Scientist: The target is protein sin3b from Aspergillus: MSSSEPGRSSQKGSGNDGSMGIMDAASFVNKVKDRFAERPELFNEFLLILQAYQRESRPLRKVYEQVEDLFGGEPDLMKDFKKFLPETTAYGR

The starting nanobody, numbered sequentially along its chain, is: EVQLVESGGGLVRAGGSLRLSCAASLRDLNPVLRVMGWFRQDPGKEREFVAAITWRSGKTSYPDSVKGRFTISKDNARNAVYLQMNNLKPEDTAVYYCAVLLLPRDTGELYLYWGQGTQVTVSS

Predicted complex (target, then binder):
Amino acid sequence: MSSSEPGRSSQKGSGNDGSMGIMDAASFVNKVKDRFAERPELFNEFLLILQAYQRESRPLRKVYEQVEDLFGGEPDLMKDFKKFLPETTAYGR
Amino acid sequence: EVQLVESGGGLVRAGGSLRLSCAASLRDLNPVLRVMGWFRQDPGKEREFVAAITWRSGKTSYPDSVKGRFTISKDNARNAVYLQMNNLKPEDTAVYYCAVLLLPRDTGELYLYWGQGTQVTVSS
Repeated sequence: MSSSEPGRSSQKGSGNDGSMGIMDAASFVNKVKDRFAERPELFNEFLLILQAYQRESRPLRKVYEQVEDLFGGEPDLMKDFKKFLPETTAYGR
Repeated sequence: EVQLVESGGGLVRAGGSLRLSCAASLRDLNPVLRVMGWFRQDPGKEREFVAAITWRSGKTSYPDSVKGRFTISKDNARNAVYLQMNNLKPEDTAVYYCAVLLLPRDTGELYLYWGQGTQVTVSS
């Protein structure tokens, strides 16, 4: 039983409403890491932002703003990141 | 190191319900991103995405084929996820695999782990 992990995620999951599946999340993180490959301090900053959110030290709105500042020149990354967030509002109180 | 243990599979008649469990051991990892979920697979076919939950936010995702019938949930204290499967159909017959995607802070590397699978069989 070799795992069939890499192949291609089949079409079966594409009926989603734009929500992040596991493979979509993996692709996004790899894309961020690749985009910042020559500036690893920026990828590290992304990890720090996620860590702060994980620890509940920041409202979601602040996390969104920090990621928006970080991805300011990378609109495709920002579009992908928004798929992790609740659709109704970036404002999280 | 991560270990995933699935349970709850079995044989059930069409229209019935099953609840799958997946307990995770996440020793020595402090992930900044954790997405857990379920895939399923028939022999000779590709694995099909079934459900996912982003751990911190609780945001869930499902394909149309199971939406409305399957619900993923989590238990923070037990590091576990559950898949409640209602109104089961013969086409839901498959081996169901738990999966977890982790991004640890210290390595910055993605890890994708799979359980060994649990059989679900739905008879007509």

Colleague: Every structure and change in binding described here comes from computation, not measurement.

Scientist: What happens with leucine in place of Arg56 and valine in place of Arg105 in the binder?

Colleague: The variant ranks far better and becomes the baseline. In CDR2, Arg56 forms a salt bridge with target Glu56, whereas leucine lies against target Tyr53 and Leu60. In CDR3, Val105 keeps target Gln51 but gives up arginine's hydrogen bond to Asn44. The binder shifts, bringing its Val32 onto target Tyr53 and Phe81. Nonpolar contact seems to suit this surface, though neither replacement can take sole credit.

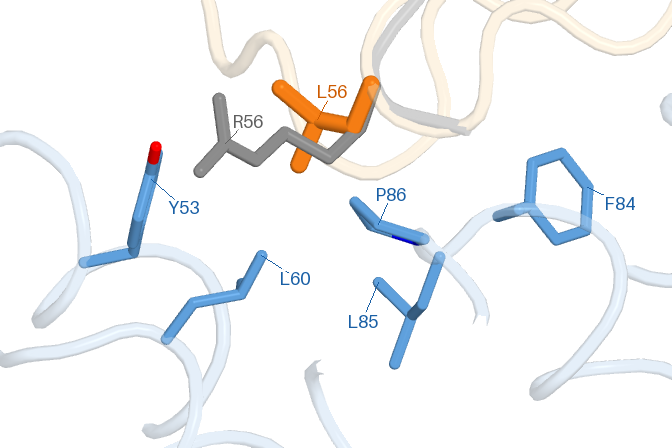
Leucine (orange) in place of Arg56 (gray), with target Tyr53, Leu60 and Phe84 (blue) and the old binder overlaid on the new pose. These views use one predicted model apiece and draw its polar contacts as dashes; a bond that most other predictions lack is treated as absent in the text.

Scientist: And glycine in place of Leu56, with alanine in place of Leu101?

Colleague: That comes out far behind, with no reliable predicted complex. Leu56 covers target Tyr53 and Leu60, while Leu101 in CDR3 covers target Ile22, Ala25 and Ala26. Trimming both probably removes too much hydrophobic contact.

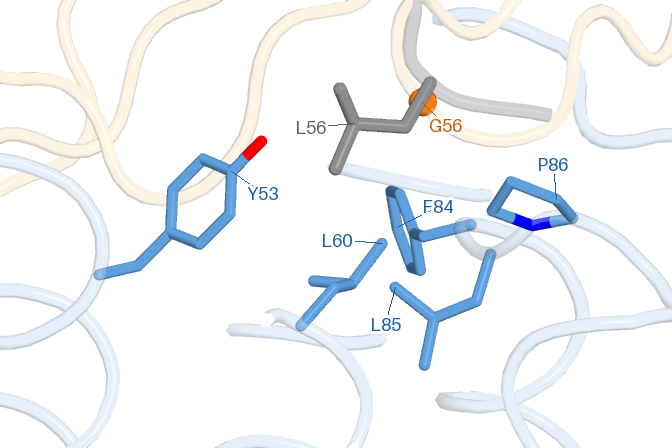
Glycine in place of Leu56, overlaid on the earlier pose beside target Tyr53 and Leu60.

Scientist: What about lysine in place of Leu56, phenylalanine in place of Leu101, and isoleucine in place of both Leu103 and Leu110?

Colleague: It ranks far worse, and its placement is uncertain. The three CDR3 leucines cover a helical target surface including Ile22, Ala26, Val29 and Leu47. Differently shaped side chains may fit it poorly, and lysine brings charge back to position 56.

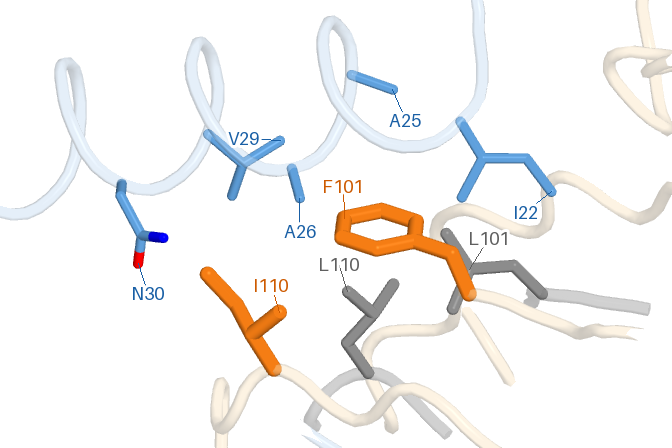
Phenylalanine in place of Leu101 and isoleucine in place of Leu110, near target Ile22, Ala26 and Val29.

Scientist: How do alanine in place of Val105 and alanine in place of Gly108 fare?

Colleague: They finish about level, so the baseline stays. Position 105 trades its contact with target Gln51 for a brush with Arg55, and position 108 only grazes the target either way. Binder Glu109 loses its salt bridge to target Lys33, which suggests that pairing is dispensable.

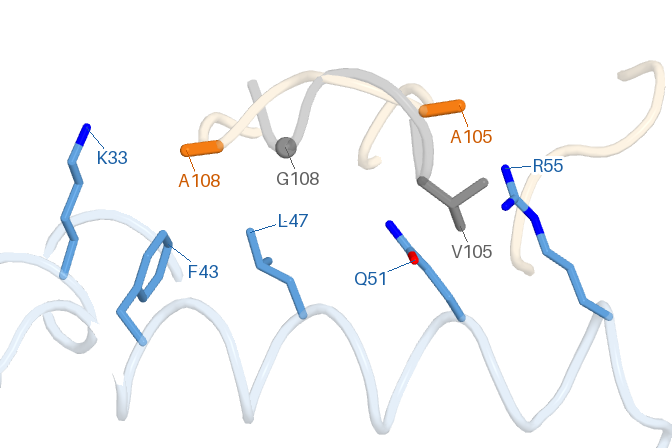
Alanine in place of Gly108 and Val105, near target Lys33, Leu47 and Gln51.

Scientist: Suppose we put alanine in place of Pro31 and arginine in place of Leu56.

Colleague: The variant ranks worse. Pro31 in CDR1 rests on target Tyr53 and Gln54, while alanine hardly reaches Gln54. Arginine hydrogen-bonds to the target's Tyr53 backbone but leaves Leu60. As the binder moves, its Val32 and Leu33 lose aromatic partners, a loss the new bond apparently cannot repay.

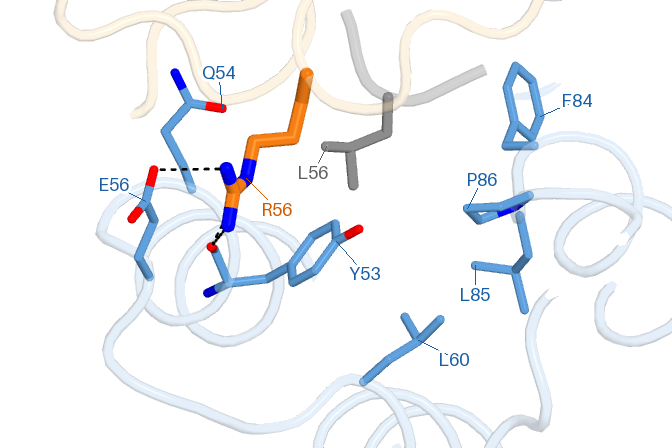
Arginine in place of Leu56, near target Tyr53, Gln54 and Leu60.

Scientist: What comes of isoleucine in place of Leu33 and lysine in place of Gly37?

Colleague: This CDR1 pair falls far behind, without a dependable binding arrangement. Leu33 nestles among target Phe46, Leu50, Phe81 and Phe84, where isoleucine's earlier branching may be awkward. Gly37 sits just beside target Ile22, and a long, positive lysine may not suit that spot.

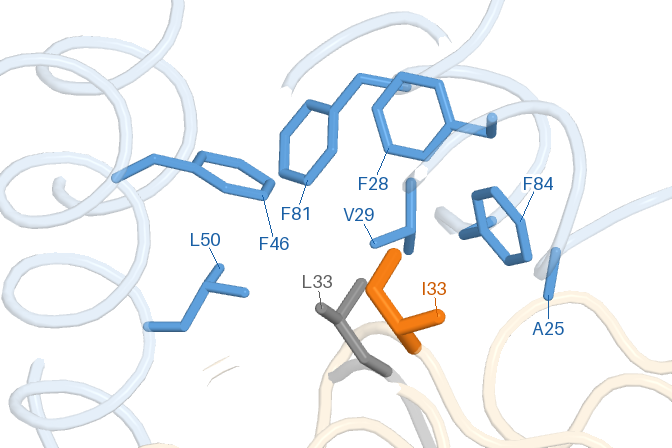
Isoleucine in place of Leu33, among target Phe46, Leu50, Phe81 and Phe84.

Scientist: And lysine in place of Pro31, alanine in place of Val32 and isoleucine in place of Leu33?

Colleague: They come out behind in the prediction. In a shifted pose, Lys31 and Ala32 make backbone hydrogen bonds to target Gln54. The three positions keep target Leu50 but lose Phe46, Tyr53, Phe81 and Phe84. Withdrawing this loop from the aromatic rings is the likely cost.

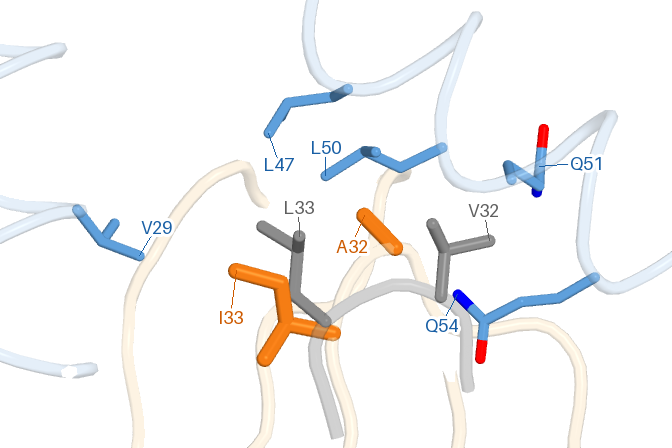
Alanine in place of Val32 and isoleucine in place of Leu33, near target Leu47, Leu50 and Gln54, with the old binder overlaid.

Scientist: Take threonine in place of Pro31, proline in place of Leu33, asparagine in place of Thr54 and tyrosine in place of Leu110.

Colleague: That ranks far worse and cannot be placed with confidence. All four original residues touch the target, including Thr54 in CDR2 against target Met20. Proline could both bend CDR1 and vacate Leu33's aromatic niche, but its share is unknown.

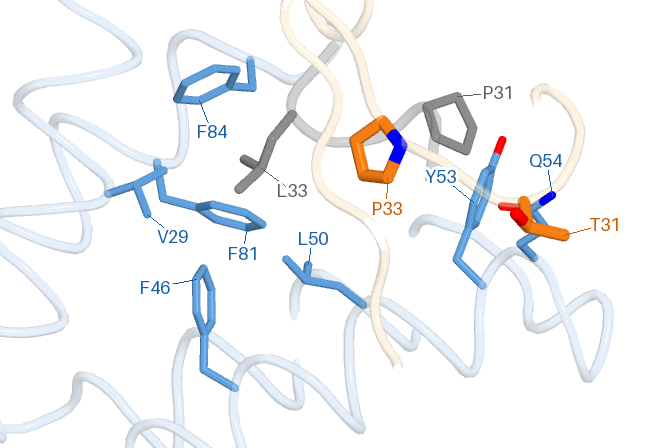
Proline in place of Leu33 and threonine in place of Pro31, overlaid on the earlier pose near target Phe46, Leu50 and Tyr53.

Scientist: What about leucine in place of Pro31, serine in place of Val35 and valine in place of Leu110?

Colleague: The prediction puts it far behind, with no settled pose. Val35 meets target Ile22 and Phe84, unpromising neighbors for a polar serine. The shorter Val110 might also struggle to reach target Ala26 and Val29.

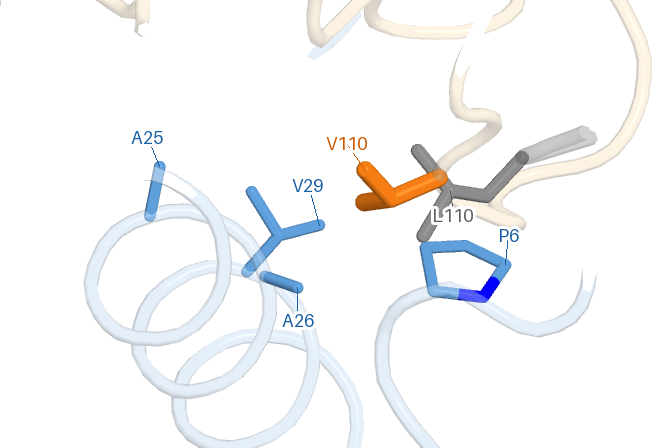
Valine in place of Leu110, near target Ala25, Ala26 and Val29.

Scientist: And serine in place of Thr54, proline in place of Ser61 and alanine in place of Leu103?

Colleague: This ranks far worse, leaving the new contacts unresolved. The smaller side chains presumably sacrifice Thr54's contact with target Met20 and Leu103's with target Val29 and Leu47. Ser61 only skims target Ser19 through Gly21, but proline could distort the binder's backbone there.

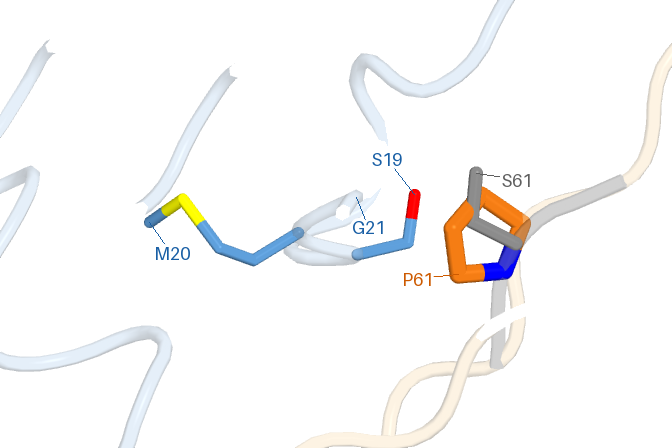
Proline in place of Ser61, overlaid on the earlier pose beside target Ser19, Met20 and Gly21.

Scientist: How about leucine in place of the binder's Asn30, methionine in place of Leu33 and aspartate in place of Glu109?

Colleague: It comes out far behind. Leu30 loses a backbone hydrogen bond to target Gln54, Met33 exchanges target Phe46 for Phe28, and Pro31 leaves target Tyr53. Asp109 keeps the salt bridge to target Lys33. These modest differences don't readily explain so large a drop.

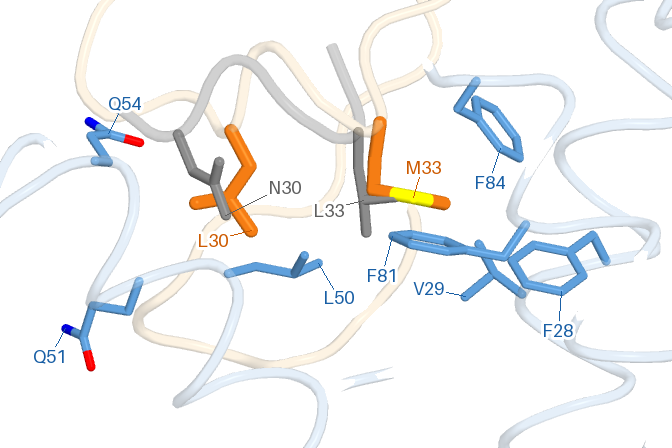
Methionine in place of Leu33 and leucine in place of Asn30, near target Phe28, Leu50 and Gln54.

Scientist: What follows from glycine in place of Pro31, aspartate in place of the binder's Ser57 and histidine in place of Leu110?

Colleague: A far worse ranking, and no trustworthy complex. Ser57 bonds backbone to backbone with target Phe84 and touches Leu85, a setting that may disfavor a negative charge. Glycine could also loosen CDR1, while histidine changes the surface facing target Ala26 and Val29.

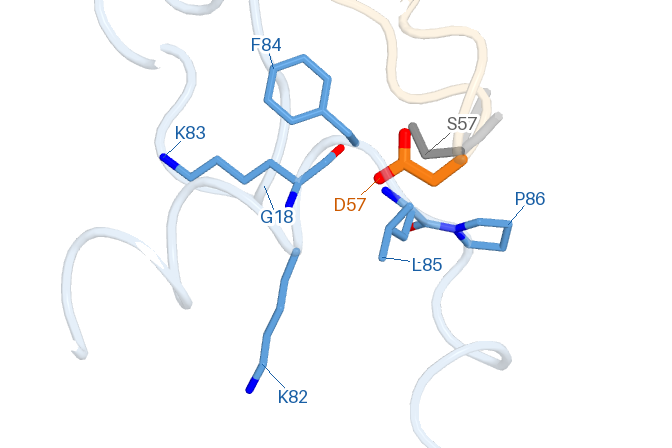
Aspartate in place of Ser57, overlaid on the earlier pose near target Phe84 and Leu85.

Scientist: Consider methionine in place of both Asn30 and Val32, leucine in place of Ser57 and valine in place of Lys59 in the binder.

Colleague: That variant lands far behind, with no clear docking position. Binder Asn30 and Val32 both lean on target Leu50, so longer methionines may crowd that helix. Leucine could likewise disturb the backbone pairing with target Phe84. Lys59 has only glancing contacts to lose.

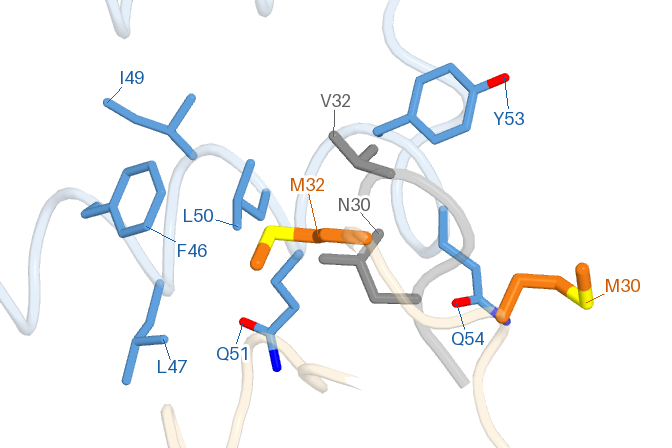
Methionine in place of Val32 and Asn30, overlaid on the earlier pose near target Leu50, Tyr53 and Gln54.

Scientist: And tyrosine in place of Pro31, arginine in place of Lys59 and phenylalanine in place of Leu103?

Colleague: Together they rank far worse. Tyr31 makes a backbone hydrogen bond to target Gln54, Arg59 meets target Lys83, and Phe103 adds target Leu50. However, binder Leu33 loses target Phe46, Leu50 and Phe81. The added bulk may displace a more valuable contact than any it creates.

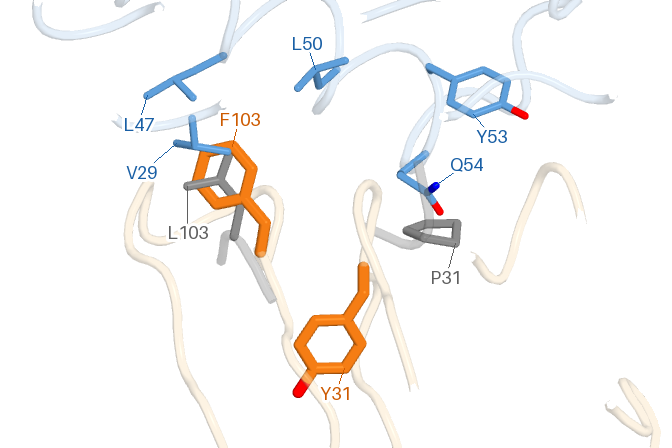
Phenylalanine in place of Leu103 and tyrosine in place of Pro31, near target Val29, Leu50 and Gln54.

Scientist: What about isoleucine in place of Arg34, aspartate in place of Gly37 and phenylalanine in place of Leu56?

Colleague: This comes out ahead, and all three enter the baseline. With the binder repositioned, Phe56 keeps leucine's target partners and adds Leu50, Val63, Phe81, Phe84 and Leu85. Asp37 settles against target Gly21 and Ile22, hydrogen-bonding to the latter's backbone. Ile34 makes only faint contact, where arginine has nothing steady. The ring plausibly fills a hydrophobic pocket more fully, but the aspartate may matter too.

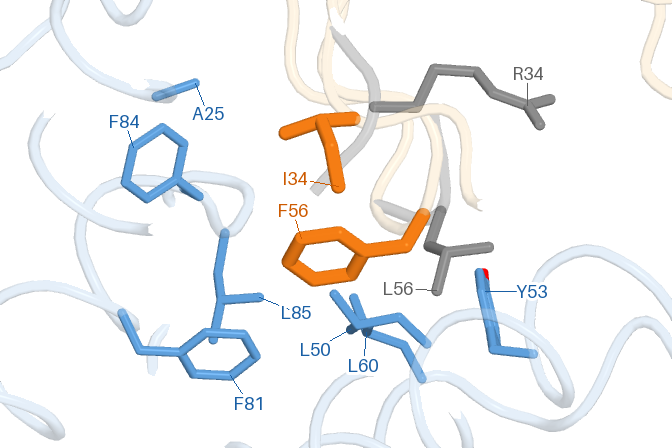
Phenylalanine in place of Leu56 and isoleucine in place of Arg34, near target Leu50, Tyr53 and Phe81, with the old binder overlaid.

Scientist: How do proline in place of Leu101, isoleucine in place of Val105 and arginine in place of Leu110 compare?

Colleague: They rank far worse, and no convincing pose emerges. Val105 touches the target only lightly, but the leucines cover its Ile22, Ala25, Ala26 and Val29. Proline may deform CDR3, and arginine may be unwelcome near target Lys33.

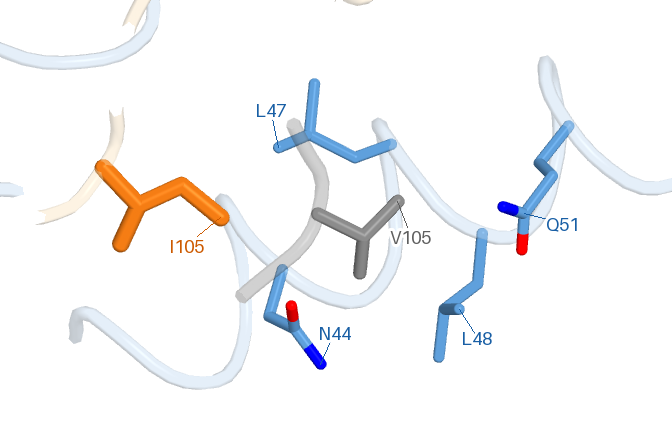
Isoleucine in place of Val105, overlaid on the earlier pose near target Asn44, Leu48 and Gln51.

Scientist: And asparagine in place of Ser61, leucine in place of Pro104, glutamate in place of Leu110 and threonine in place of Leu112?

Colleague: The variant ranks better, so these four join the baseline. Glu110 trades nonpolar contacts for a hydrogen bond to target Asn30. Asn61 lies against target Gly18 and Met20, without serine's bond to the Met20 backbone. Thr112 keeps target Ile22, and Leu104 grazes target Leu47. Binder Leu103 gains target Phe43, while Glu109 loses its salt bridge. CDR3 may sit better overall, though no replacement is isolated.

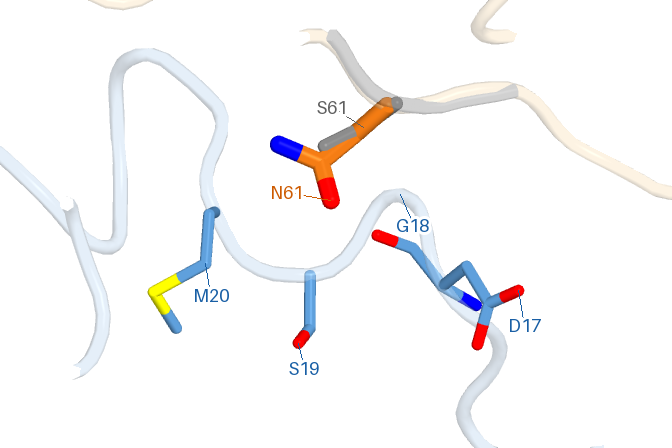
Asparagine in place of Ser61, beside target Gly18, Ser19 and Met20.

Scientist: What happens with leucine in place of Asp37, glutamine in place of Trp55 and valine in place of Lys59?

Colleague: It falls far behind. The pose moves, and Leu37 retains none of aspartate's contacts. Val59 loses lysine's hydrogen bond to the target's Lys83 backbone and its contacts from Phe84 to Pro86. Gln55 still meets target Gln54, so the lost anchors at 37 and 59 are the likelier causes.

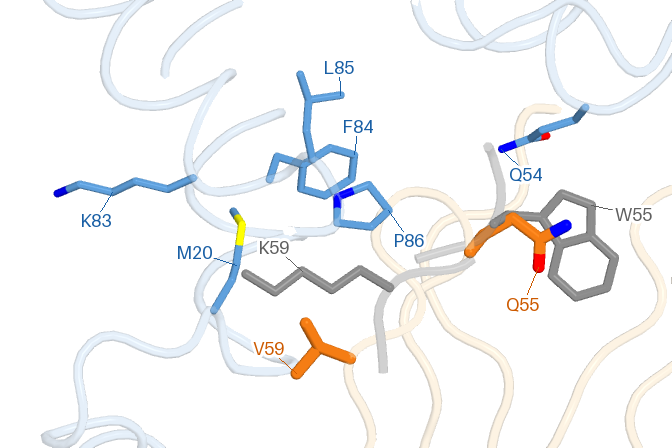
Valine in place of Lys59 and glutamine in place of Trp55, near target Met20, Gln54 and Lys83.

Scientist: And alanine in place of Val105, arginine in place of Thr107 and leucine in place of Glu110?

Colleague: That ranks worse. Leu110 regains target Ala26 and Val29 but forfeits the bond to target Asn30. Ala105 loses a backbone hydrogen bond to target Asn44 and contact with Leu48, while position 107 has no steady partner either way. Binder Phe56 also loses target Val63. Any of these losses could contribute.

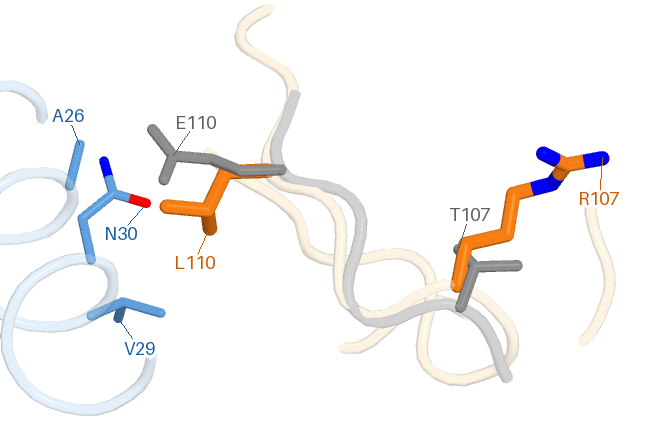
Leucine in place of Glu110 and arginine in place of Thr107, with target Ala26, Val29 and Asn30.

Scientist: Which design is best overall?

Colleague: The one carrying Ile34, Asp37, Phe56, Asn61, Leu104, Val105, Glu110 and Thr112. It ranks far better than the start and has a confidently predicted interface: EVQLVESGGGLVRAGGSLRLSCAASLRDLNPVLIVMDWFRQDPGKEREFVAAITWFSGKTNYPDSVKGRFTISKDNARNAVYLQMNNLKPEDTAVYYCAVLLLLVDTGEEYTYWGQGTQVTVSS

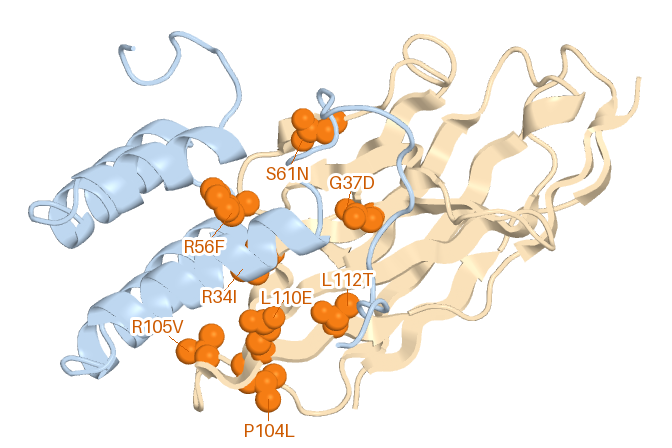
The final complex, with the target pale blue, the binder pale orange and side chains that differ from the start as orange spheres.

Scientist: So what does this target want from a binder?

Colleague: The predictions favor well-fitted hydrophobic side chains against its helices. These include an aromatic ring at binder position 56, facing target Leu50, Val63, Phe81 and Leu85, and leucines at 101 and 103, spanning target Ile22, Ala26, Val29 and Leu47. They also favor keeping binder Pro31, Val32, Leu33 and Val35, with a compact valine at 105.

Around that core, they favor hydrogen-bonding partners: Asp37, Ser57 and Lys59 for the target's backbone, binder Asn30 for target Gln51 and Arg55, and Glu110 for target Asn30. The starting salt bridges appear expendable.

They disfavor variants with a positive charge at 56, smaller side chains at 101 or 103, new prolines at the interface, or a reshaped stretch from 30 to 33. Because the replacements come in groups, each single-position preference remains an inference.